Designing an antibody against a topoisomerase from Oscillospiraceae

Our target is a topoisomerase from Oscillospiraceae, or possibly one domain of it: MIDRRYNSGEQFVMYSKEEIEAARNTDMVRFLEQHEGFSFKSSDGWLICNEHDSLKINPDRYTWHWYSRNLFGKGAIDWLCKVNGYGFKDAVARLIMRGGEGI

We start from this antibody Fv, with heavy (H:) and light (L:) chains each numbered sequentially: VH: QVQLVQSGAEVKKPGASVKVSCKASGYFLTGPELHWVRQAPGQGLEWMGYINLLRNYIKYNEKFKGKATMTSDTSASTAYMELSSLRSDDTAVYYCARESLYEYSMAYWGQGTTVTVSS VL: DIVMTQSPSTLSASVGDRVTITCKASQSILNFLAWYQQKPGKAPKLLISDASTLESGVPSRFSGSGSGTEFTLTISSLQPDDFATYFCQQDFITPFTFGQGTKLEIK

Folding the sequences together gives this model.
């Protein structure tokens, strides 16, 4: 998934397995609260963003779907790449340097 | 290179229990989700649940709550699944499977453990 | 639970044929669908993740497409090694359910 986008011209950066695991296991809700300033409420097993009611998160695996923007993904790496335009290298770096609490 | 090596085949009587092991090598167990999947003879695949030790989180398929118990021993890089109160319809091959670091799909599979329950 | 329905249940084809297997979900699963190949006596092998992402080491004759509720696995030129059973699986909402399988028989 993410690797295919970064094979399209980005300079390759090697991360350790531990670093990628840490980024992958980022607490998505805490990340979005801190990074985007969003807040969430629970409804019918989903987390619904208060600021954008078409944004839903499945808390089991942190899959997310932003219906009004037709964007979706799995976890914080996908969010940074698809919503915020980060390259994979920069997304991982962002998560392990600051947004990696809960790791 | 992730390798998952499972314990050997078991033959059990109804009412007994069995504990299947899944030993990981070449990769730390507490990373991506580790799944358990079963396949009854001549049948399709059925997801039983997963464990994520980093998040301290286990998710069971409701069908197997009370039947299956998932645990791990991180010092031994080994995950376990115990099946209790065995019945003949628990006869199946049981697989452990692990997601890769980049993919959320089950990229690495153990060889399977055949559990046969007969009287 | 999301029901995954594959068609056909059994497919016979010759080496060199283009083969298509269909998987339908009982509700939208976005693109959160994987395809697996299983040969007799062996564990499943992941072919495709996220509906269309080919796994490393999988031959390029395999491809996947679709989103929402309808997905396809295509083998562009069937090889003898492709004799197997194929399963789709959704990983959108637990329990992560599999299709019933499609047995591909090579004539």
């Amino acid at each position: 998934m993410i690797d295919r986008r970064y094979n399209s011209g980005e300079q390759f950066v090697m991360y350790s397995k531990e670093e990628i695991e840490a980024a992958r296991n980022t607490d998505m809700v805490r990340f979005l609260e801190q990074h985007e300033g969003f807040s969430f409420k629970s409804s019918d097993g989903w987390l619904i963003c208060n600021e954008h009611d078409s944004l839903k998160i499945n808390p089991d695996r942190y899959t997310w779907h932003w219906y009004s923007r037709n964007l979706f993904g799995k976890g914080a790496i996908d969010w940074l790449c698809k919503v915020n335009g980060y390259g994979f290298k920069d997304a991982v770096a962002r998560l392990i340097m600051r947004g990696g609490e809960g790791i | 290179q992730v390798q998952l090596v499972q314990s050997g085949a078991e033959v059990k009587k109804p009412g007994a229990s069995v504990k299947v092991s899944c030993k990981a090598s070449g990769y730390f167990l507490t990373g991506p989700e580790l799944h358990w999947v079963r396949q009854a003879p001549g049948q399709g695949l059925e997801w039983m649940g997963y464990i994520n030790l980093l998040r301290n989180y286990i998710k069971y398929n409701e069908k197997f709550k009370g039947k299956a118990t998932m645990t791990s021993d991180t010092s031994a890089s080994t995950a376990y699944m115990e099946l209790s109160s065995l019945r003949s319809d628990d006869t199946a091959v049981y697989y452990c499977a692990r997601e890769s670091l980049y993919e959320y799909s089950m990229a690495y599979w153990g060889q399977g453990t055949t559990v046969t329950v007969s009287s | 639970d999301i029901v995954m329905t594959q068609s056909p249940s059994t497919l016979s084809a010759s080496v060199g044929d283009r083969v298509t297997i269909t998987c339908k979900a009982s509700q939208s699963i976005l693109n959160f669908l994987a395809w697996y190949q299983q040969k007799p006596g062996k564990a499943p092998k992941l072919l495709i993740s996220d509906a269309s992402t080919l796994e490393s080491g999988v031959p390029s004759r395999f491809s996947g497409s679709g989103s929402g509720t309808e997905f396809t696995l295509t083998i562009s030129s069937l090889q003898p090694d492709d004799f197997a059973t194929y399963f789709c699986q959704q990983d959108f909402i637990t329990p992560f359910t599999f299709g019933q399988g499609t047995k591909l028989e090579i004539k």

Every structure and every effect on binding here is computed, not measured.

The first variant is H:Y102K + H:E103W + L:F96E. In the parent, our best design so far, H:Tyr102 rests on the target's Ile20 and Phe88 (target residues carry no prefix). The backbone of H:Glu103 hydrogen-bonds to Arg24, and L:Phe96 lies against Arg61. The modelled interaction gets much weaker. No reliable pose emerges, so we cannot say which substitution is responsible.

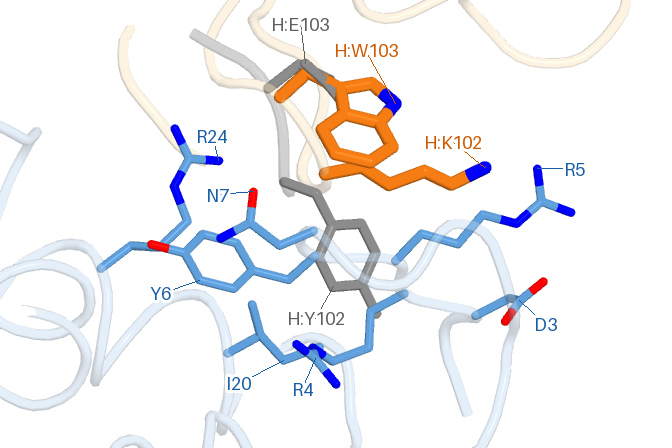
H:Y102K + H:E103W near target Arg4, Ile20 and Arg24, with old side chains in gray, new ones in orange and target residues in blue. The close-ups each come from a single predicted structure, whose polar contacts are dashed; a bond that most other predictions lack is treated as absent in the text.

Next, L:D91K changes an aspartate that forms a salt bridge with Lys74. The predicted loss is large. The model cannot place this variant with confidence, but a likely reason is that the new positive charge faces Lys74 and nearby Arg61, which would repel it.

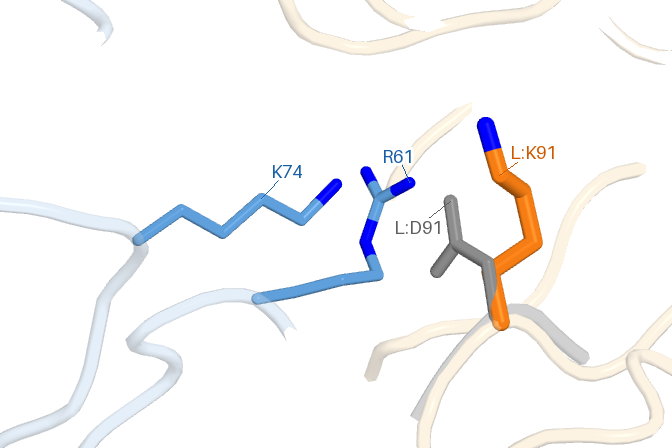
L:D91K beside target Arg61 and Lys74.

Now take H:L54N + H:L101W + H:Y102R. H:Leu54 touches Asn25, and H:Tyr102 touches Ile20 and Phe88. H:Leu101 lies along a target helix at Lys17, Ile20 and Glu21, its backbone bonded to Arg24. This variant comes out far behind in the prediction, with no dependable structure. Tryptophan may crowd the helix, or arginine may suit the nonpolar patch poorly.

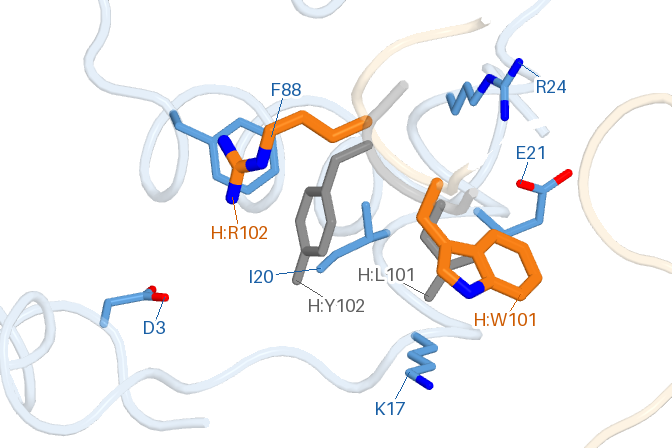
H:L101W + H:Y102R among target Lys17, Ile20, Glu21, Arg24 and Phe88.

H:Y27P + H:Y50A + H:R55Q takes us to the first two heavy-chain loops. H:Tyr27 contacts Lys17 and hydrogen-bonds to Glu21. H:Tyr50 and H:Arg55 both bond to the backbone of Asp60, while leaning on Arg61 and Tyr62 respectively. By the model, binding becomes much less likely. The pose is uncertain, though the shorter side chains would probably struggle to keep those bonds.

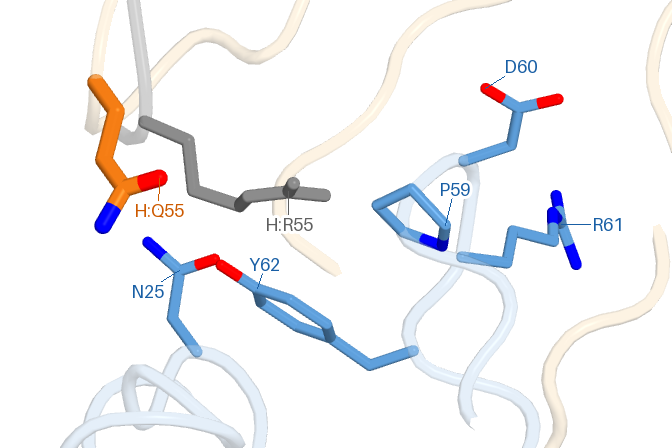
H:R55Q with target Asn25, Pro59, Asp60 and Tyr62.

Consider H:Y104W + L:D50P + L:F92Q. H:Tyr104 sits among Arg24, Arg61 and Lys74, L:Asp50 pairs with Lys74, and L:Phe92 meets Trp46. The result is a large predicted loss, without a trustworthy pose. Added bulk, a missing charge and a missing aromatic ring could each contribute.

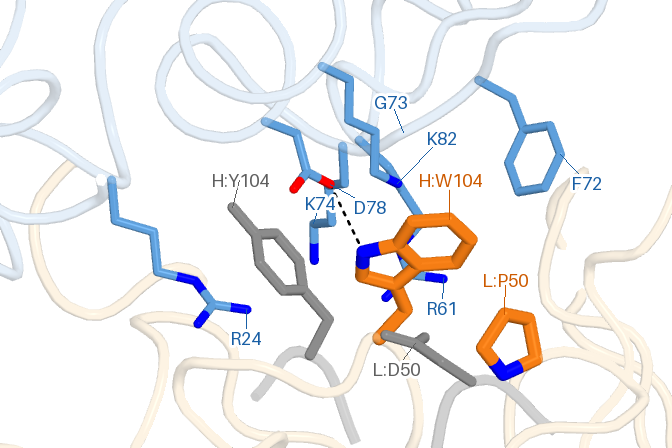
H:Y104W + L:D50P around target Arg24, Arg61 and Lys74.

In L:F32L + L:D50I + L:T53F, the original L:Phe32 covers Thr63, Phe72, Gly73 and Lys74. L:Asp50 has its salt bridge to Lys74, and L:Thr53 makes no consistent contact. The modelled interaction weakens sharply, and the new contacts cannot be read. Perhaps this strand surface prefers a flat ring with an acid beside it, but nothing here separates the substitutions.

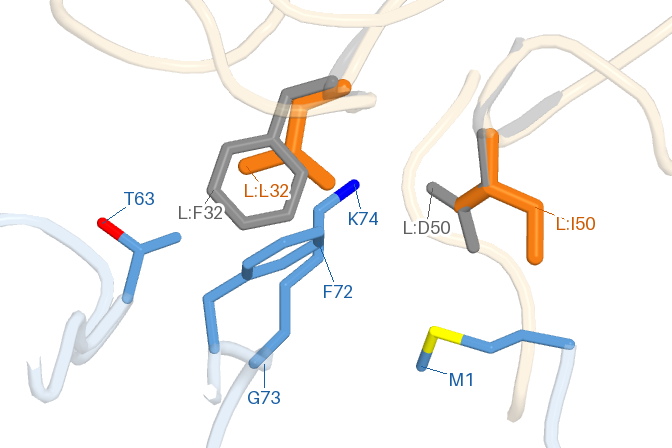
L:F32L + L:D50I, laid onto the parent's pose, with target Thr63, Phe72, Gly73 and Lys74.

H:Y27D + H:Y102I + L:D91L replaces the tyrosine on Lys17 and Glu21, the tyrosine on Ile20 and Phe88, and an aspartate paired with Lys74. The prediction puts it far behind the parent and offers no firm pose. Plausibly, an acid near Glu21 and a leucine near Lys74 both match their neighbours poorly.

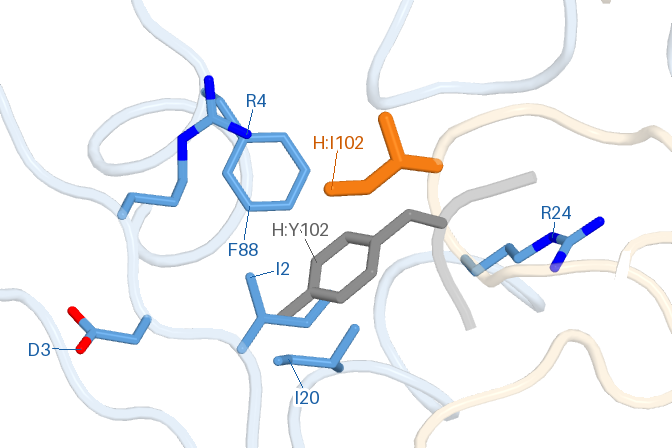
H:Y102I near target Ile2, Ile20, Arg24 and Phe88.

We turn to H:G31S + H:N52S + H:Y104L. H:Gly31 only grazes Glu21 and Asn25, H:Asn52 hydrogen-bonds to Asn25, and H:Tyr104 nestles among Arg24, Arg61 and Lys74. This variant is far less likely to bind, by the model, and its placement is unresolved. Aromatic rings interact well with positively charged side chains, so leucine may be a poor stand-in, though the serines could matter too.

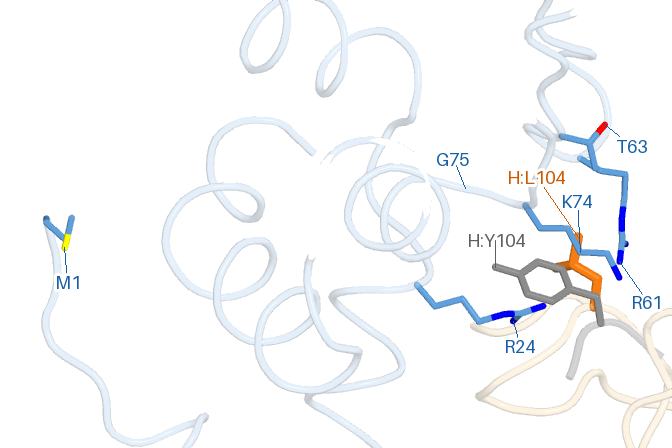
H:Y104L among target Arg24, Arg61 and Lys74.

Next comes H:Y27N + H:E33F + H:L101F. H:Tyr27 and H:Leu101 both lie on the helix at Lys17 and Glu21, while H:Glu33 just brushes Arg24 and Arg61. The prediction is essentially unchanged, so the starting design remains the parent. H:Phe101 keeps the backbone bond to Arg24 and reaches Phe88 and Val92, H:Phe33 rests on Arg61, and H:Leu29 picks up Lys17 and Ile20. However, H:Asn27 loses Glu21 and hardly reaches Lys17. The gains and losses may simply cancel.

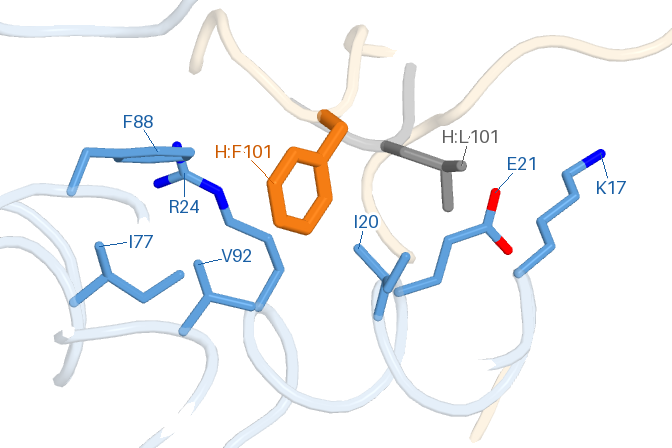
H:L101F with target Ile20, Glu21, Arg24, Phe88 and Val92.

L:F92Y adds a hydroxyl to the ring that meets Trp46 from the third light-chain loop. The modelled interaction gets stronger, and this variant becomes the parent. L:Tyr92 still lies against Trp46, so the contacts do not explain the gain. Possibly the hydroxyl suits a partly polar edge while the ring preserves the packing.

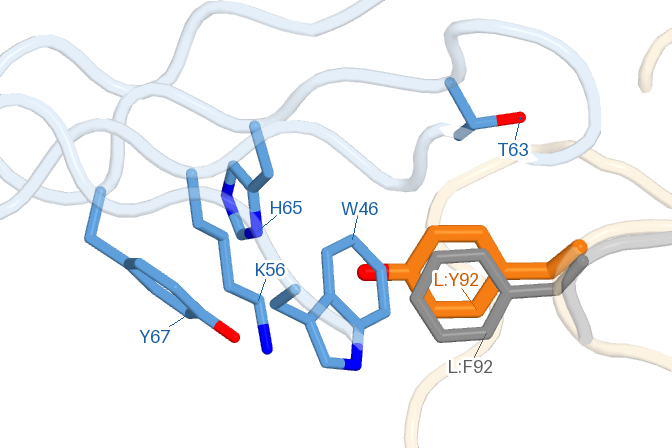
L:F92Y beside target Trp46, Lys56, Thr63 and His65.

On that parent, H:L101Y replaces a leucine that touches Lys17 and Glu21 and bonds through its backbone to Arg24. It comes out behind in the prediction. The tyrosine contacts Lys17, Ile20 and Glu21, and H:Arg98 gains a salt bridge to Glu21, but the bond to Arg24 disappears. Phenylalanine kept that bond earlier, albeit alongside other substitutions, so accommodating the hydroxyl may be what shifts the loop.

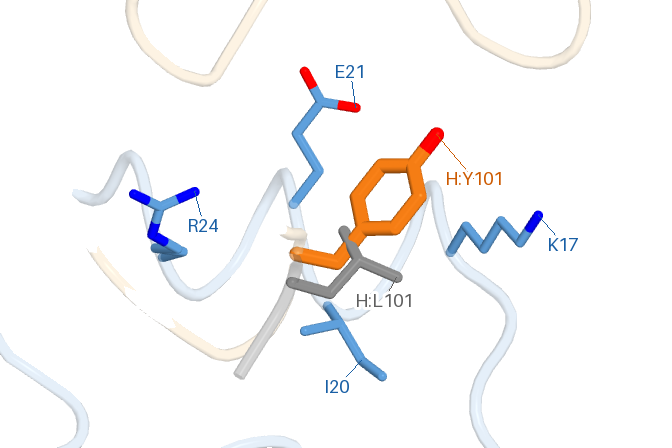
H:L101Y against target Lys17, Ile20, Glu21 and Arg24.

One position along, H:Y102Q changes the ring that rests on Ile20 and Phe88. Here we see a large predicted loss. Glutamine retains Phe88 but gives up Ile20, and farther away H:Arg55 and H:Tyr57 lose their hydrogen bonds to the Pro59–Asp60 loop. This suggests that the ring helps seat the heavy chain in a way a flexible polar side chain cannot.

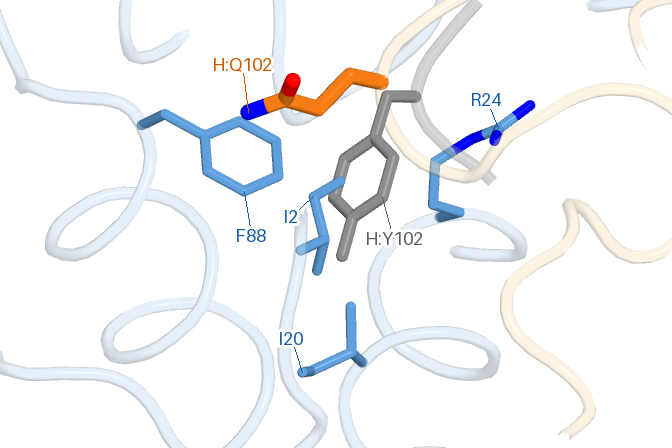
H:Y102Q with target Ile2, Ile20, Arg24 and Phe88.

H:P32L exchanges a proline in the first heavy-chain loop that presses on Glu21. The variant comes out ahead in the prediction, so we carry it forward with L:Tyr92. The leucine itself only skims Glu21 and Arg24. Elsewhere, L:Asp91 gains a backbone hydrogen bond to Arg61, while H:Tyr50 and H:Glu99 lose contacts with that arginine. These changes give no clear explanation, though removing proline may let the loop settle differently.

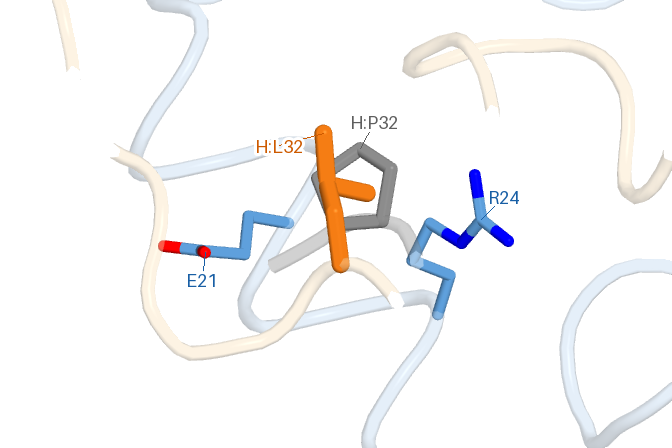
H:P32L near target Glu21 and Arg24.

Now consider H:L32P + L:N31D + L:Y92F. In the parent, H:Leu32 lightly touches Glu21 and Arg24, L:Asn31 lies on Phe72, and L:Tyr92 lies on Trp46. The model finds this variant much less likely to bind. Proline returns to Glu21, the light-chain positions keep their partners, and L:Phe92 adds a backbone bond to Asn58, but H:Tyr27 lets go of Glu18. Undoing both earlier gains probably accounts for some of the loss, so we cannot pin it on the new aspartate.

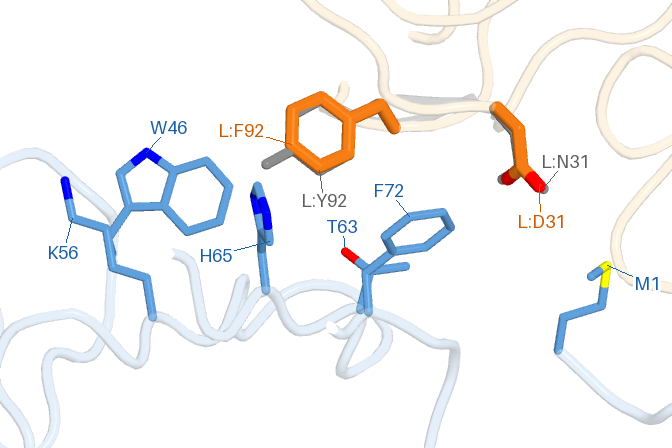
L:Y92F + L:N31D with target Trp46, Thr63, His65 and Phe72.

With H:T30P + L:D91E + L:F96M, we again change both chains. H:Thr30 bonds through its backbone to Glu21. L:Asp91 forms salt bridges with Arg61 and Lys74 as well as its backbone bond to Arg61, and L:Phe96 leans on that same arginine. This is a predicted gain, and all three substitutions enter the parent. H:Pro30 scarcely meets Glu21, L:Glu91 keeps only the backbone bond, and L:Met96 stays on Arg61. Meanwhile H:Glu33 pairs with Lys74, H:Tyr50 returns to Arg61, and H:Leu29 reaches Glu18. The basic residues may find a better arrangement of partners, but no single substitution can take the credit.

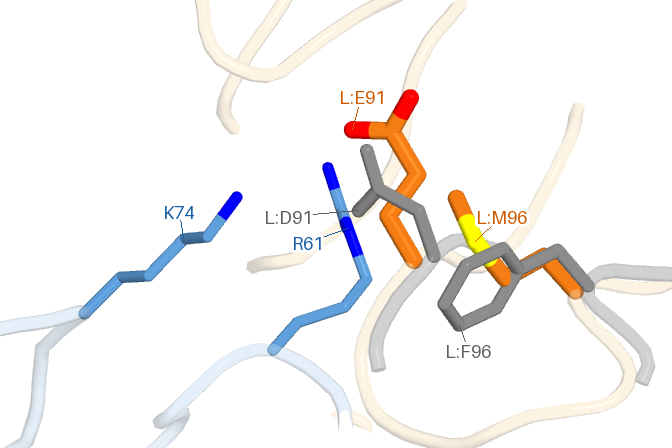
L:D91E + L:F96M beside target Arg61 and Lys74.

L:T94E replaces a threonine that touches and hydrogen-bonds to Asp60. The modelled interaction gets weaker. Glutamate makes only glancing contact with Asn58 and Arg61. Despite some new contacts elsewhere, H:Tyr50, H:Arg55 and H:Tyr104 lose hydrogen bonds to the loop from Pro59 to Arg61. A longer, negative side chain is probably repelled by Asp60, disturbing its neighbours.

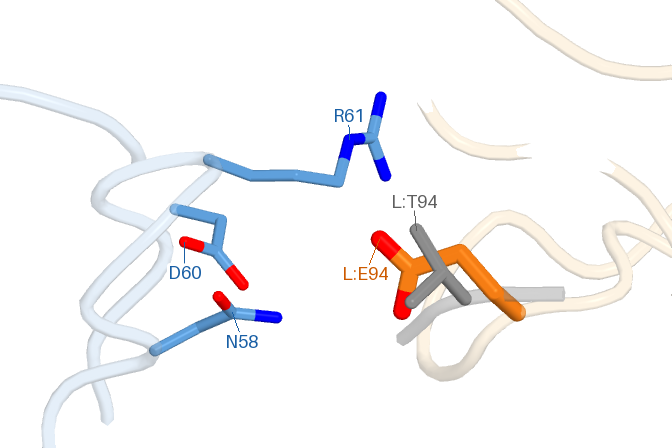
L:T94E near target Asn58, Asp60 and Arg61.

The best design overall is therefore H:T30P + H:P32L + L:D91E + L:F92Y + L:F96M, which comes out far ahead of the start in the prediction and has a confidently modelled interface. Its sequence is: VH: QVQLVQSGAEVKKPGASVKVSCKASGYFLPGLELHWVRQAPGQGLEWMGYINLLRNYIKYNEKFKGKATMTSDTSASTAYMELSSLRSDDTAVYYCARESLYEYSMAYWGQGTTVTVSS VL: DIVMTQSPSTLSASVGDRVTITCKASQSILNFLAWYQQKPGKAPKLLISDASTLESGVPSRFSGSGSGTEFTLTISSLQPDDFATYFCQQEYITPMTFGQGTKLEIK

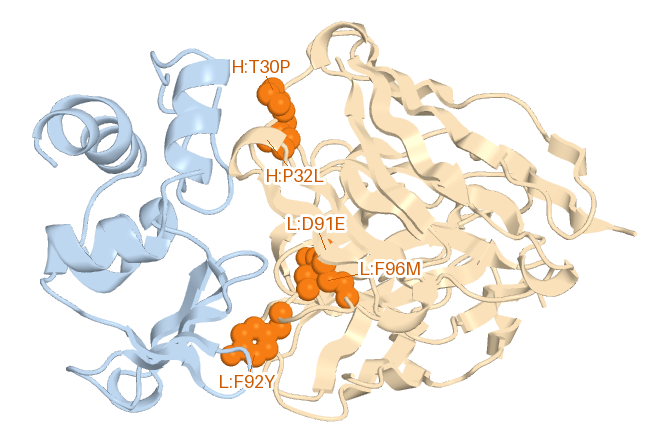
The whole final complex, with the target in pale blue, the binder in pale orange and side chains that differ from the start as orange spheres.

So what does this target want? The predictions favor acids and an aromatic ring around its basic cluster of Arg24, Arg61 and Lys74, supplied here by H:Glu33, H:Glu99 and H:Tyr104. Nearby, either acid is accommodated at L:91, and either phenylalanine or methionine at L:96. In the final model, H:Glu103, L:Glu55 and L:Asp50 extend this charge pairing to Arg4 and Arg5. Around Asp60, the predictions favor hydrogen-bond donors and positive charge, from H:Tyr50, H:Arg55, H:Tyr57, H:Lys59 and the small L:Thr94.

For packing, they favor leucine over tyrosine at H:101 against the helix, tyrosine at L:92 against Trp46, and leucine over proline at H:32. They also favor keeping H:Tyr102, although its modelled partners end up being Met1, Ile2 and Asp3. L:Phe32 covers the surface around Phe72, but like many of these residues it is never tested alone.

The clearest things to avoid, by the model, are a positive charge at L:91, a negative charge at L:94, and trading the ring at H:102 for a flexible polar side chain.